# Nanobody mutations at the surface of a HEPN domain protein

The target was a HEPN domain-containing protein from Sulfolobales.

Target sequence: MSFLKDRAEEFLDNARYDLSKGYYNLTLFNVEQFIQLYAKYILYLKSGDYPKTHNILDLLKNVQLLYGDRCDIKDFINKNRDFLYVIYFSYTQGRYFGTQFSKEDAERSINVAELFRDIGRCLIT

Starting nanobody, numbered sequentially along the chain: QLQLVESGGGLVQAGGSMRLSCAASRNTGGYFVGWHRQAPGKQRELVAKILATSKNYADSVKGRFTISRDNTKNTVYLQMNSLKVEDTAVYYCAALDARTSEEYWGQGTQVTVSS

Folding the sequences together gives this model.
């Protein structure tokens, strides 16, 4: 299932590019896609399957349950819970109601994505 | 259930300033929080909203109104400067749960701008 990982990495690359261009709403959208697919990838590696949900909070909780409280996954989820909902909203509601995300929120979303990527690499080794 | 209580409204002269507060019963992280207003005989309109650090304003108030959030007090503020008679309205605080799309509204606070 390496295409999940490859597709996820492409979304993170796109998010970095979008940030550099000032496309902040697209930055958060692509970060959400990265987190969703990367979580599915690492769940698949452990159990051969993954939940059919788009809710990244549910996916991250399943990662914690399946891999245990290793590599700071519990702290990551707890510290970032509210902002992960913001990222999830950008996927589902991002163009709705004219929401314009700030540069600060786009930068934070990249940092959250990079941290999760590092956690995921730790969990699978 | 999220509860919202507005305060800070009242009477002010045109050109003056006023700060509204929206006290929430719990942390509003993960919510869109906004201020709406309804003038007599008019439809309710969004004035300002905040999500994380992202802020958005109606064109009619840009440069005059500032929304902000104090997470330590579970409170969202609307600083209103250079007030005009047309800013007279009942101001409502509202929150939209980013997860469930459920809306929560305060009872409103009257702002009256006299010339």
């Amino acid at each position: 299932m390496s295409f999940l990982k490859d597709r996820a990495e492409e979304f993170l690359d796109n998010a970095r590019y979008d940030l550099s261009k000032g496309y902040y709403n697209l930055t958060l959208f692509n970060v959400e896609q990265f987190i969703q697919l990367y979580a599915k990838y690492i769940l698949y590696l452990k159990s051969g399957d993954y939940p059919k949900t788009h809710n990244i909070l549910d996916l991250l909780k399943n990662v914690q349950l399946l891999y245990g409280d290793r590599c700071d996954i519990k702290d990551f989820i707890n510290k970032n819970r509210d902002f992960l909902y913001v990222i999830y909203f950008s996927y589902t509601q991002g163009r709705y109601f004219g929401t314009q995300f700030s540069k600060e929120d786009a930068e934070r979303s990249i940092n959250v994505a990079e941290l999760f990527r590092d956690i995921g690499r730790c969990l699978i080794t | 259930q999220l509860q919202l209580v507005e305060s800070g409204g009242g009477l002010v002269q045109a050109g003056g300033s006023m700060r509204l507060s929206c006290a929430a019963s719990r942390n509003t992280g993960g919510y869109f929080v906004g201020w709406h207003r309804q003038a007599p005989g008019k439809q309710r309109e969004l004035v300002a909203k905040i999500l994380a650090t992202s802020k958005n304003y109606a064109d009619s108030v840009k440069g005059r109104f500032t929304i902000s959030r104090d997470n330590t007090k579970n409170t969202v503020y609307l600083q209103m400067n250079s007030l005009k008679v047309e800013d007279t309205a009942v101001y409502y605080c509202a929150a939209l749960d980013a997860r469930t799309s459920e809306e929560y509204w305060g009872q409103g606070t009257q702002v009256t701008v006299s010339s």

The structures and binding effects described here, however plausible, were all computed rather than measured.

1. The first candidate was Leu51→Asp/Ser54→Ala, in CDR2. Leu51 had rested on target Val86 and Phe101, while Ser54 touched Phe101 and hydrogen-bonded to target Ser102 and Asp105. The pair was predicted to bind far worse than the starting parent sequence. No reliable complex emerged, plausibly because a charge entered a hydrophobic patch as a bonding hydroxyl disappeared.

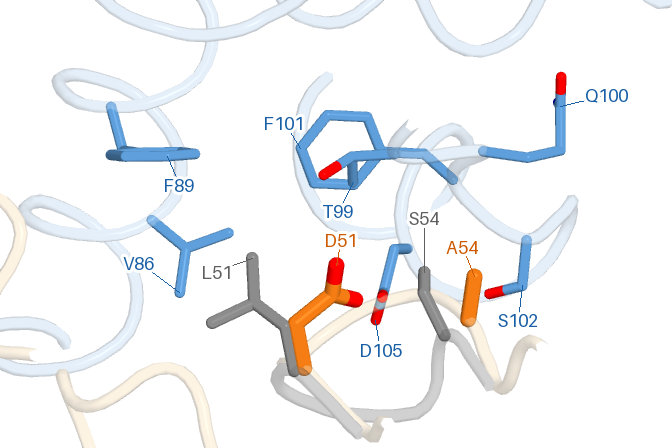
Leu51→Asp/Ser54→Ala overlaid on the parent pose, with old side chains gray, new ones orange, and target residues including Val86, Phe101 and Asp105 blue. These views use one predicted model apiece and draw its polar contacts as dashes; the text counts only contacts that most of the models share.

2. Ser54→Asn/Arg99→Pro changed the same serine and a CDR3 arginine that lay against target Tyr85. Predicted binding was much worse, and the nanobody's placement was uncertain. Asparagine may have been too long for the serine's hydrogen bonds, or proline may have distorted CDR3.

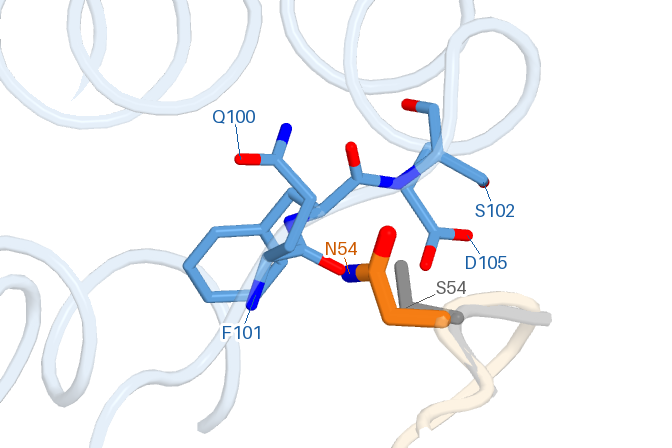
Ser54→Asn overlaid on the parent pose near target Phe101, Ser102 and Asp105.

3. Next came Asn56→Thr/Ala98→Val. Asn56 had touched target Gln100 and hydrogen-bonded to its backbone, and Ala98 had met target Phe89. This candidate was predicted to bind worse. Threonine perhaps could not reach that backbone, but without a dependable structure neither mutation could be singled out.

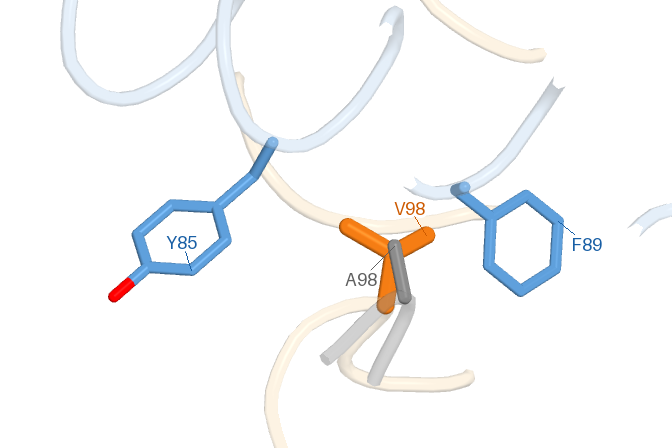
Ala98→Val beside target Tyr85 and Phe89.

4. In Gly30→Ala/Ala98→Val/Ser101→Leu, the CDR1 glycine had grazed target Asp82 and Tyr85, while in CDR3 Ala98 met target Phe89 and Ser101 scarcely reached target Gln93. The candidate was predicted to bind far better and became the parent sequence. Ala30 now sat against Asp82, Val98 spanned Tyr85 and Phe89, and Leu101 met Gln93; binder Phe32 also gained contact with target Thr99. Larger nonpolar side chains probably filled loose space, although their separate contributions were unknown.

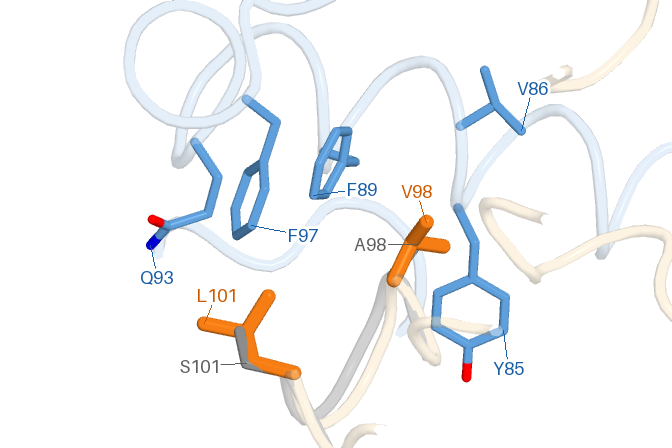
Ala98→Val/Ser101→Leu with target Tyr85, Phe89, Gln93 and Phe97.

5. Phe32→Met/Ser54→Tyr replaced a CDR1 ring touching target Phe89 and Thr99, along with the serine bonded to target Ser102 and Asp105. The prediction was for much worse binding, with no trustworthy pose. Tyrosine has a hydroxyl too, but its ring probably held that group too far out to substitute for serine's.

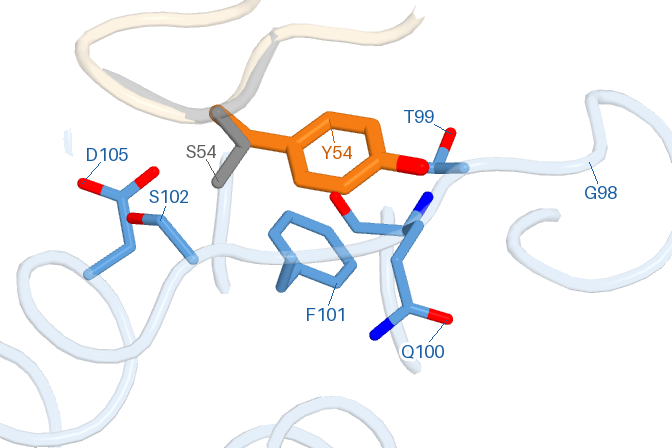
Ser54→Tyr superimposed on the parent pose beside target Phe101, Ser102 and Asp105.

6. Gly29→Pro/Arg99→Asn altered a glycine that brushed target Asp82 and Val86, and the arginine on target Tyr85. It was predicted to bind worse than the parent sequence. Pro29 settled against Asp82 and Asn99 still met Tyr85, so the contacts did not explain the decline.

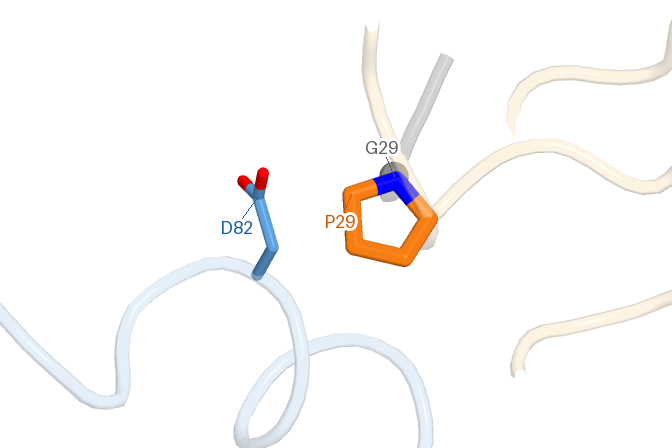
Gly29→Pro next to target Asp82.

7. Gly29→Ala/Thr53→Val paired that glycine with a CDR2 threonine, which hydrogen-bonded to target Ser102 and Asp105 and leaned on Glu104. Binding was predicted to be far worse, and no convincing arrangement was found. Valine resembles threonine in shape but lacks its hydroxyl, making lost hydrogen bonds a likely cause, though Ala29 may have contributed.

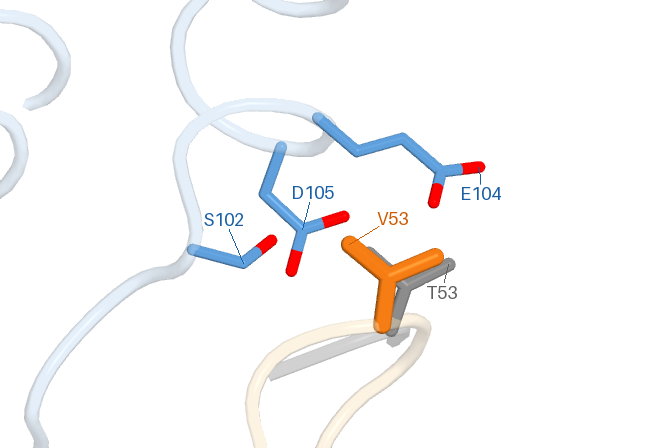
Thr53→Val overlaid on the parent pose with target Ser102, Glu104 and Asp105.

8. Gly29→Ile/Asn56→Asp/Val98→Asn involved all three loops. The old residues had, respectively, skimmed target Asp82 and Val86, bonded to the target Gln100 backbone, and covered target Tyr85 and Phe89. This combination was predicted to bind much worse. Its geometry was unresolved, but a polar amide may have suited the aromatic patch poorly, and aspartate cannot donate a hydrogen bond as asparagine can.

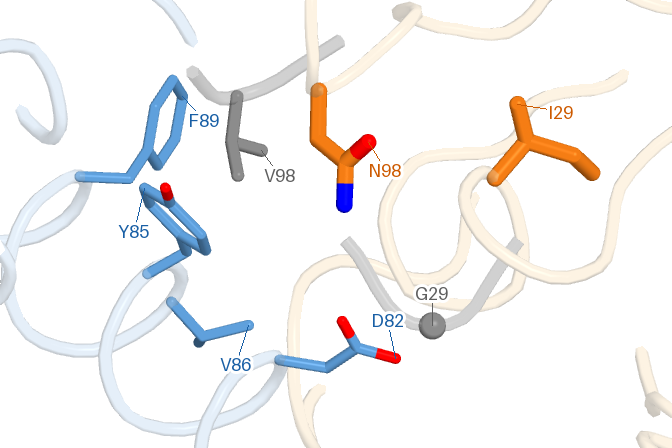
Gly29→Ile/Val98→Asn placed on the parent pose near target Asp82, Tyr85, Val86 and Phe89.

9. Gly29→Met/Thr53→Tyr/Ser54→Thr changed the glycine near target Asp82 and both residues bonded to target Ser102 and Asp105. Predicted binding was worse. Thr54 kept the serine's bonds and Met29 met Asp82. Tyr53 lay against target Glu104 and Arg108, retaining the backbone bond to Asp105 but losing the side-chain bonds. That loss may have mattered, as may the vanished links from binder Asn56, Val98 and Leu101 to target Gln100, Tyr85 and Gln93, despite Leu101 reaching target Phe97.

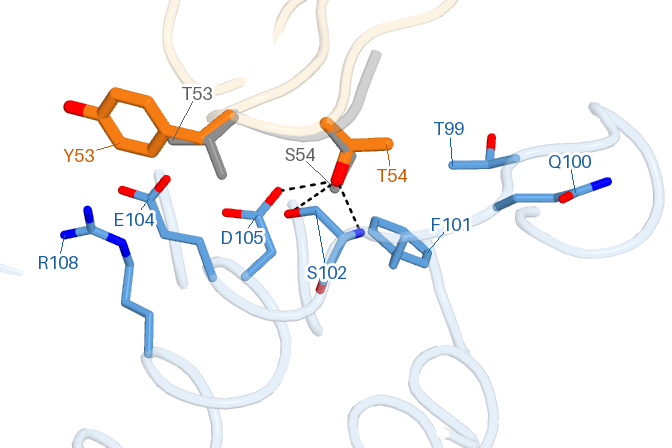
Thr53→Tyr/Ser54→Thr with target Ser102, Glu104, Asp105 and Arg108.

10. Ser54→Tyr/Leu96→His/Val98→Leu altered the hydrogen-bonding serine and two CDR3 residues, Leu96 on target Phe97 and Val98 on target Tyr85 and Phe89. The candidate was predicted to bind far worse and could not be positioned reliably. Crowding by Tyr54 was again plausible, although the CDR3 mutations could also have disturbed the fit.

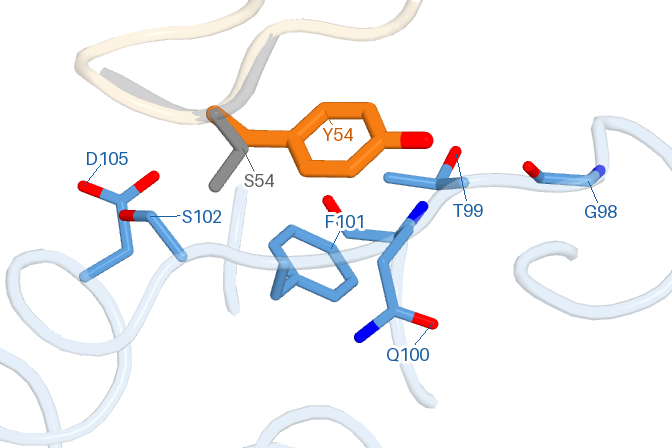
Ser54→Tyr laid over the parent pose near target Gln100, Phe101, Ser102 and Asp105.

11. Leu51→Trp/Leu96→Val enlarged the leucine among target Val86, Phe89 and Phe101 and shortened the one on target Phe97. Much worse binding was predicted. Trp51 kept its neighbors and added target Gln93, and binder Arg99 reached Phe89. However, Val96 made no lasting contact, and binder Ala30 and Phe32 lost their packing. The bulky indole may have lifted CDR1 away while valine fell short.

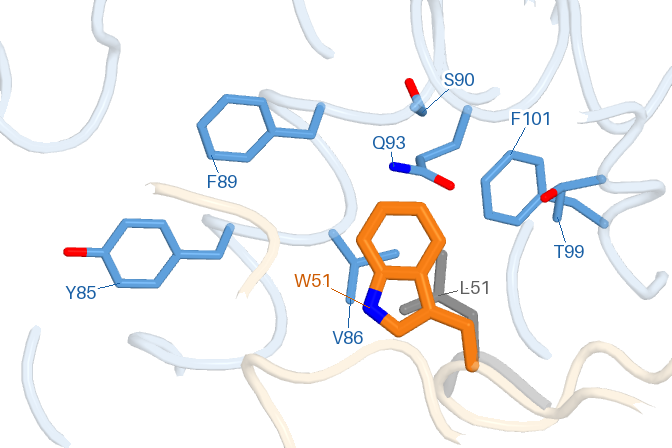
Leu51→Trp among target Val86, Phe89, Gln93 and Phe101.

12. Asn27→Ser/Phe32→Leu lay within CDR1, where Asn27 had grazed target Asp82 and Phe32 had rested on target Phe89 and Thr99. Predicted to bind better, this candidate became the parent sequence. Ser27 remained peripheral, Leu32 only brushed target Phe97 and Thr99, and binder Leu101 gained contact with Phe97. A smaller residue at 32 perhaps let CDR3 settle closer, but neither mutation was tested alone.

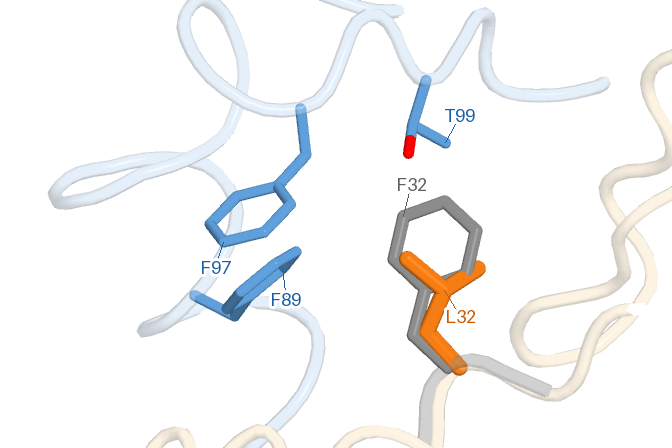
Phe32→Leu near target Phe89, Phe97 and Thr99.

13. Thr53→Asp/Ser54→Lys put charges in place of the two hydroxyls bonded to target Ser102 and Asp105. The pair was predicted to bind far worse, leaving no credible complex. Asp53 was probably repelled by target Glu104 and Asp105, and lysine, despite its complementary charge, may have been too long.

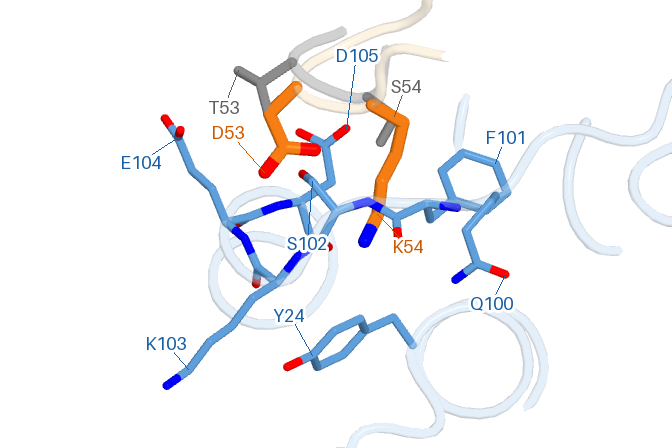
Thr53→Asp/Ser54→Lys overlaid on the parent pose by target Ser102, Glu104 and Asp105.

14. Ser27→Asn/Asn56→Asp/Leu101→Arg followed. Ser27 had skimmed target Asp82, Asn56 had bonded to target Gln100, and Leu101 had covered target Phe89, Gln93 and Phe97. Predicted binding came out worse. Asn27 stayed marginal, while Asp56 lost Gln100 and merely grazed target Gly98. Arg101 kept Phe89 and hydrogen-bonded to target Thr92 but gave up Gln93 and Phe97. Elsewhere in the binder, Leu96 left Phe89 and Leu32 met Phe97. The losses apparently outweighed the gains.

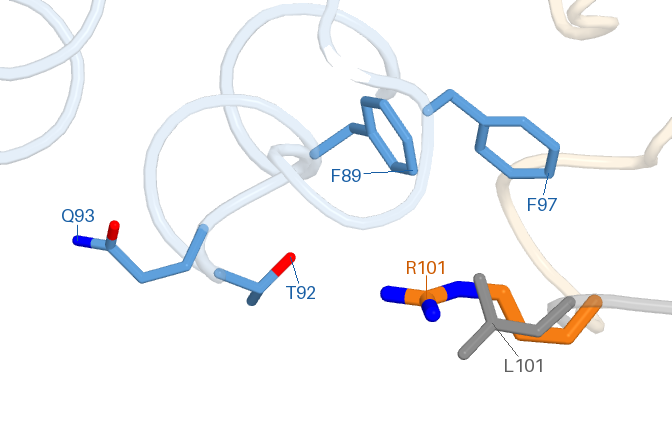
Leu101→Arg with target Phe89, Thr92, Gln93 and Phe97.

15. Ala30→Asp/Leu51→Thr/Thr53→Leu replaced the alanine on target Asp82, the leucine on target Val86, Phe89 and Phe101, and the threonine bonded to target Ser102 and Asp105. It was predicted to bind much worse. With no dependable structure, charge repulsion at 30, reduced hydrophobic packing at 51 and a missing hydroxyl at 53 all remained possible causes.

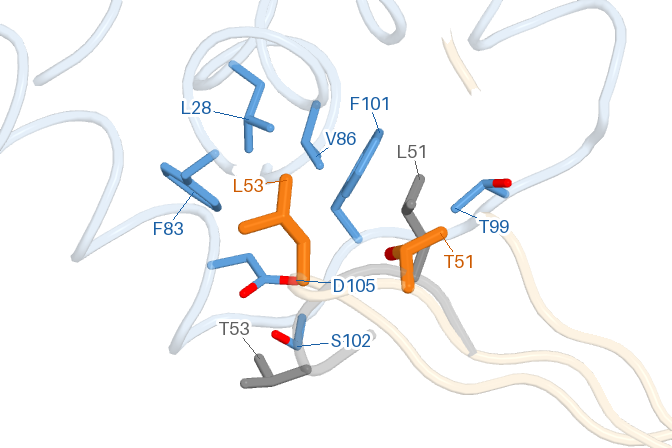
Leu51→Thr/Thr53→Leu superimposed on the parent pose near target Val86, Phe101, Ser102 and Asp105.

16. In Ala52→Val/Asn56→His/Val98→Met, Ala52 had touched target Phe83, Asn56 target Gln100, and Val98 target Tyr85 and Phe89. The prediction was far worse binding. Val52 added target Val86 and Asp105, His56 found no stable partner, and Met98 traded Tyr85 for target Phe97. Binder Leu51 shifted from Phe89 to Phe97, and binder Leu96 lost both rings, suggesting that the extra bulk had disrupted the fit.

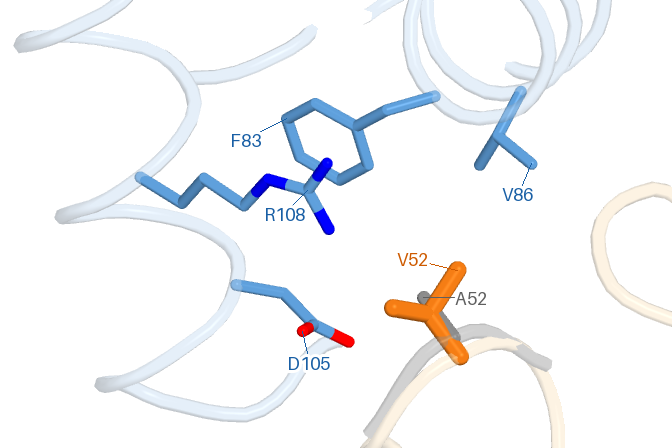
Ala52→Val beside target Phe83, Val86, Asp105 and Arg108.

The best design overall was candidate 12, which carried Asn27→Ser/Gly30→Ala/Phe32→Leu/Ala98→Val/Ser101→Leu. It was predicted to bind far better than the start, with a confidently modelled interface.

Final sequence: QLQLVESGGGLVQAGGSMRLSCAASRSTGAYLVGWHRQAPGKQRELVAKILATSKNYADSVKGRFTISRDNTKNTVYLQMNSLKVEDTAVYYCAALDVRTLEEYWGQGTQVTVSS

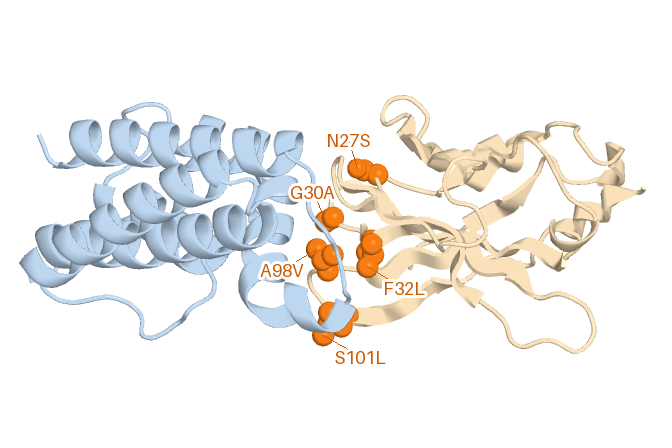
The whole final complex, with the target pale blue, the binder pale orange, and side chains that differ from the start as orange spheres.

Against this target, the predictions favored a polar anchor beside well-fitted hydrophobic packing. The anchor lay in CDR2, where the small hydroxyl side chains of Thr53 and Ser54 bonded to target Ser102 and Asp105, while binder Lys49 and Asn56 engaged the target backbone at Phe97 and Gln100.

For packing, they favored small to medium aliphatic side chains: Leu51 on target Val86, Phe89 and Phe101, Ala52 on target Phe83, and Ala30 on target Asp82. In CDR3, Leu96, Val98 and Leu101 covered target Tyr85, Phe89, Gln93 and Phe97, with binder Arg99 also on Tyr85.

Because mutations always came in groups, the cautions remained inferences. The predictions favored keeping the small hydroxyl residues at binder positions 53 and 54 and the amide at 56, avoiding extra bulk at 51 and 52, and keeping new charged or polar side chains off the target's hydrophobic patch.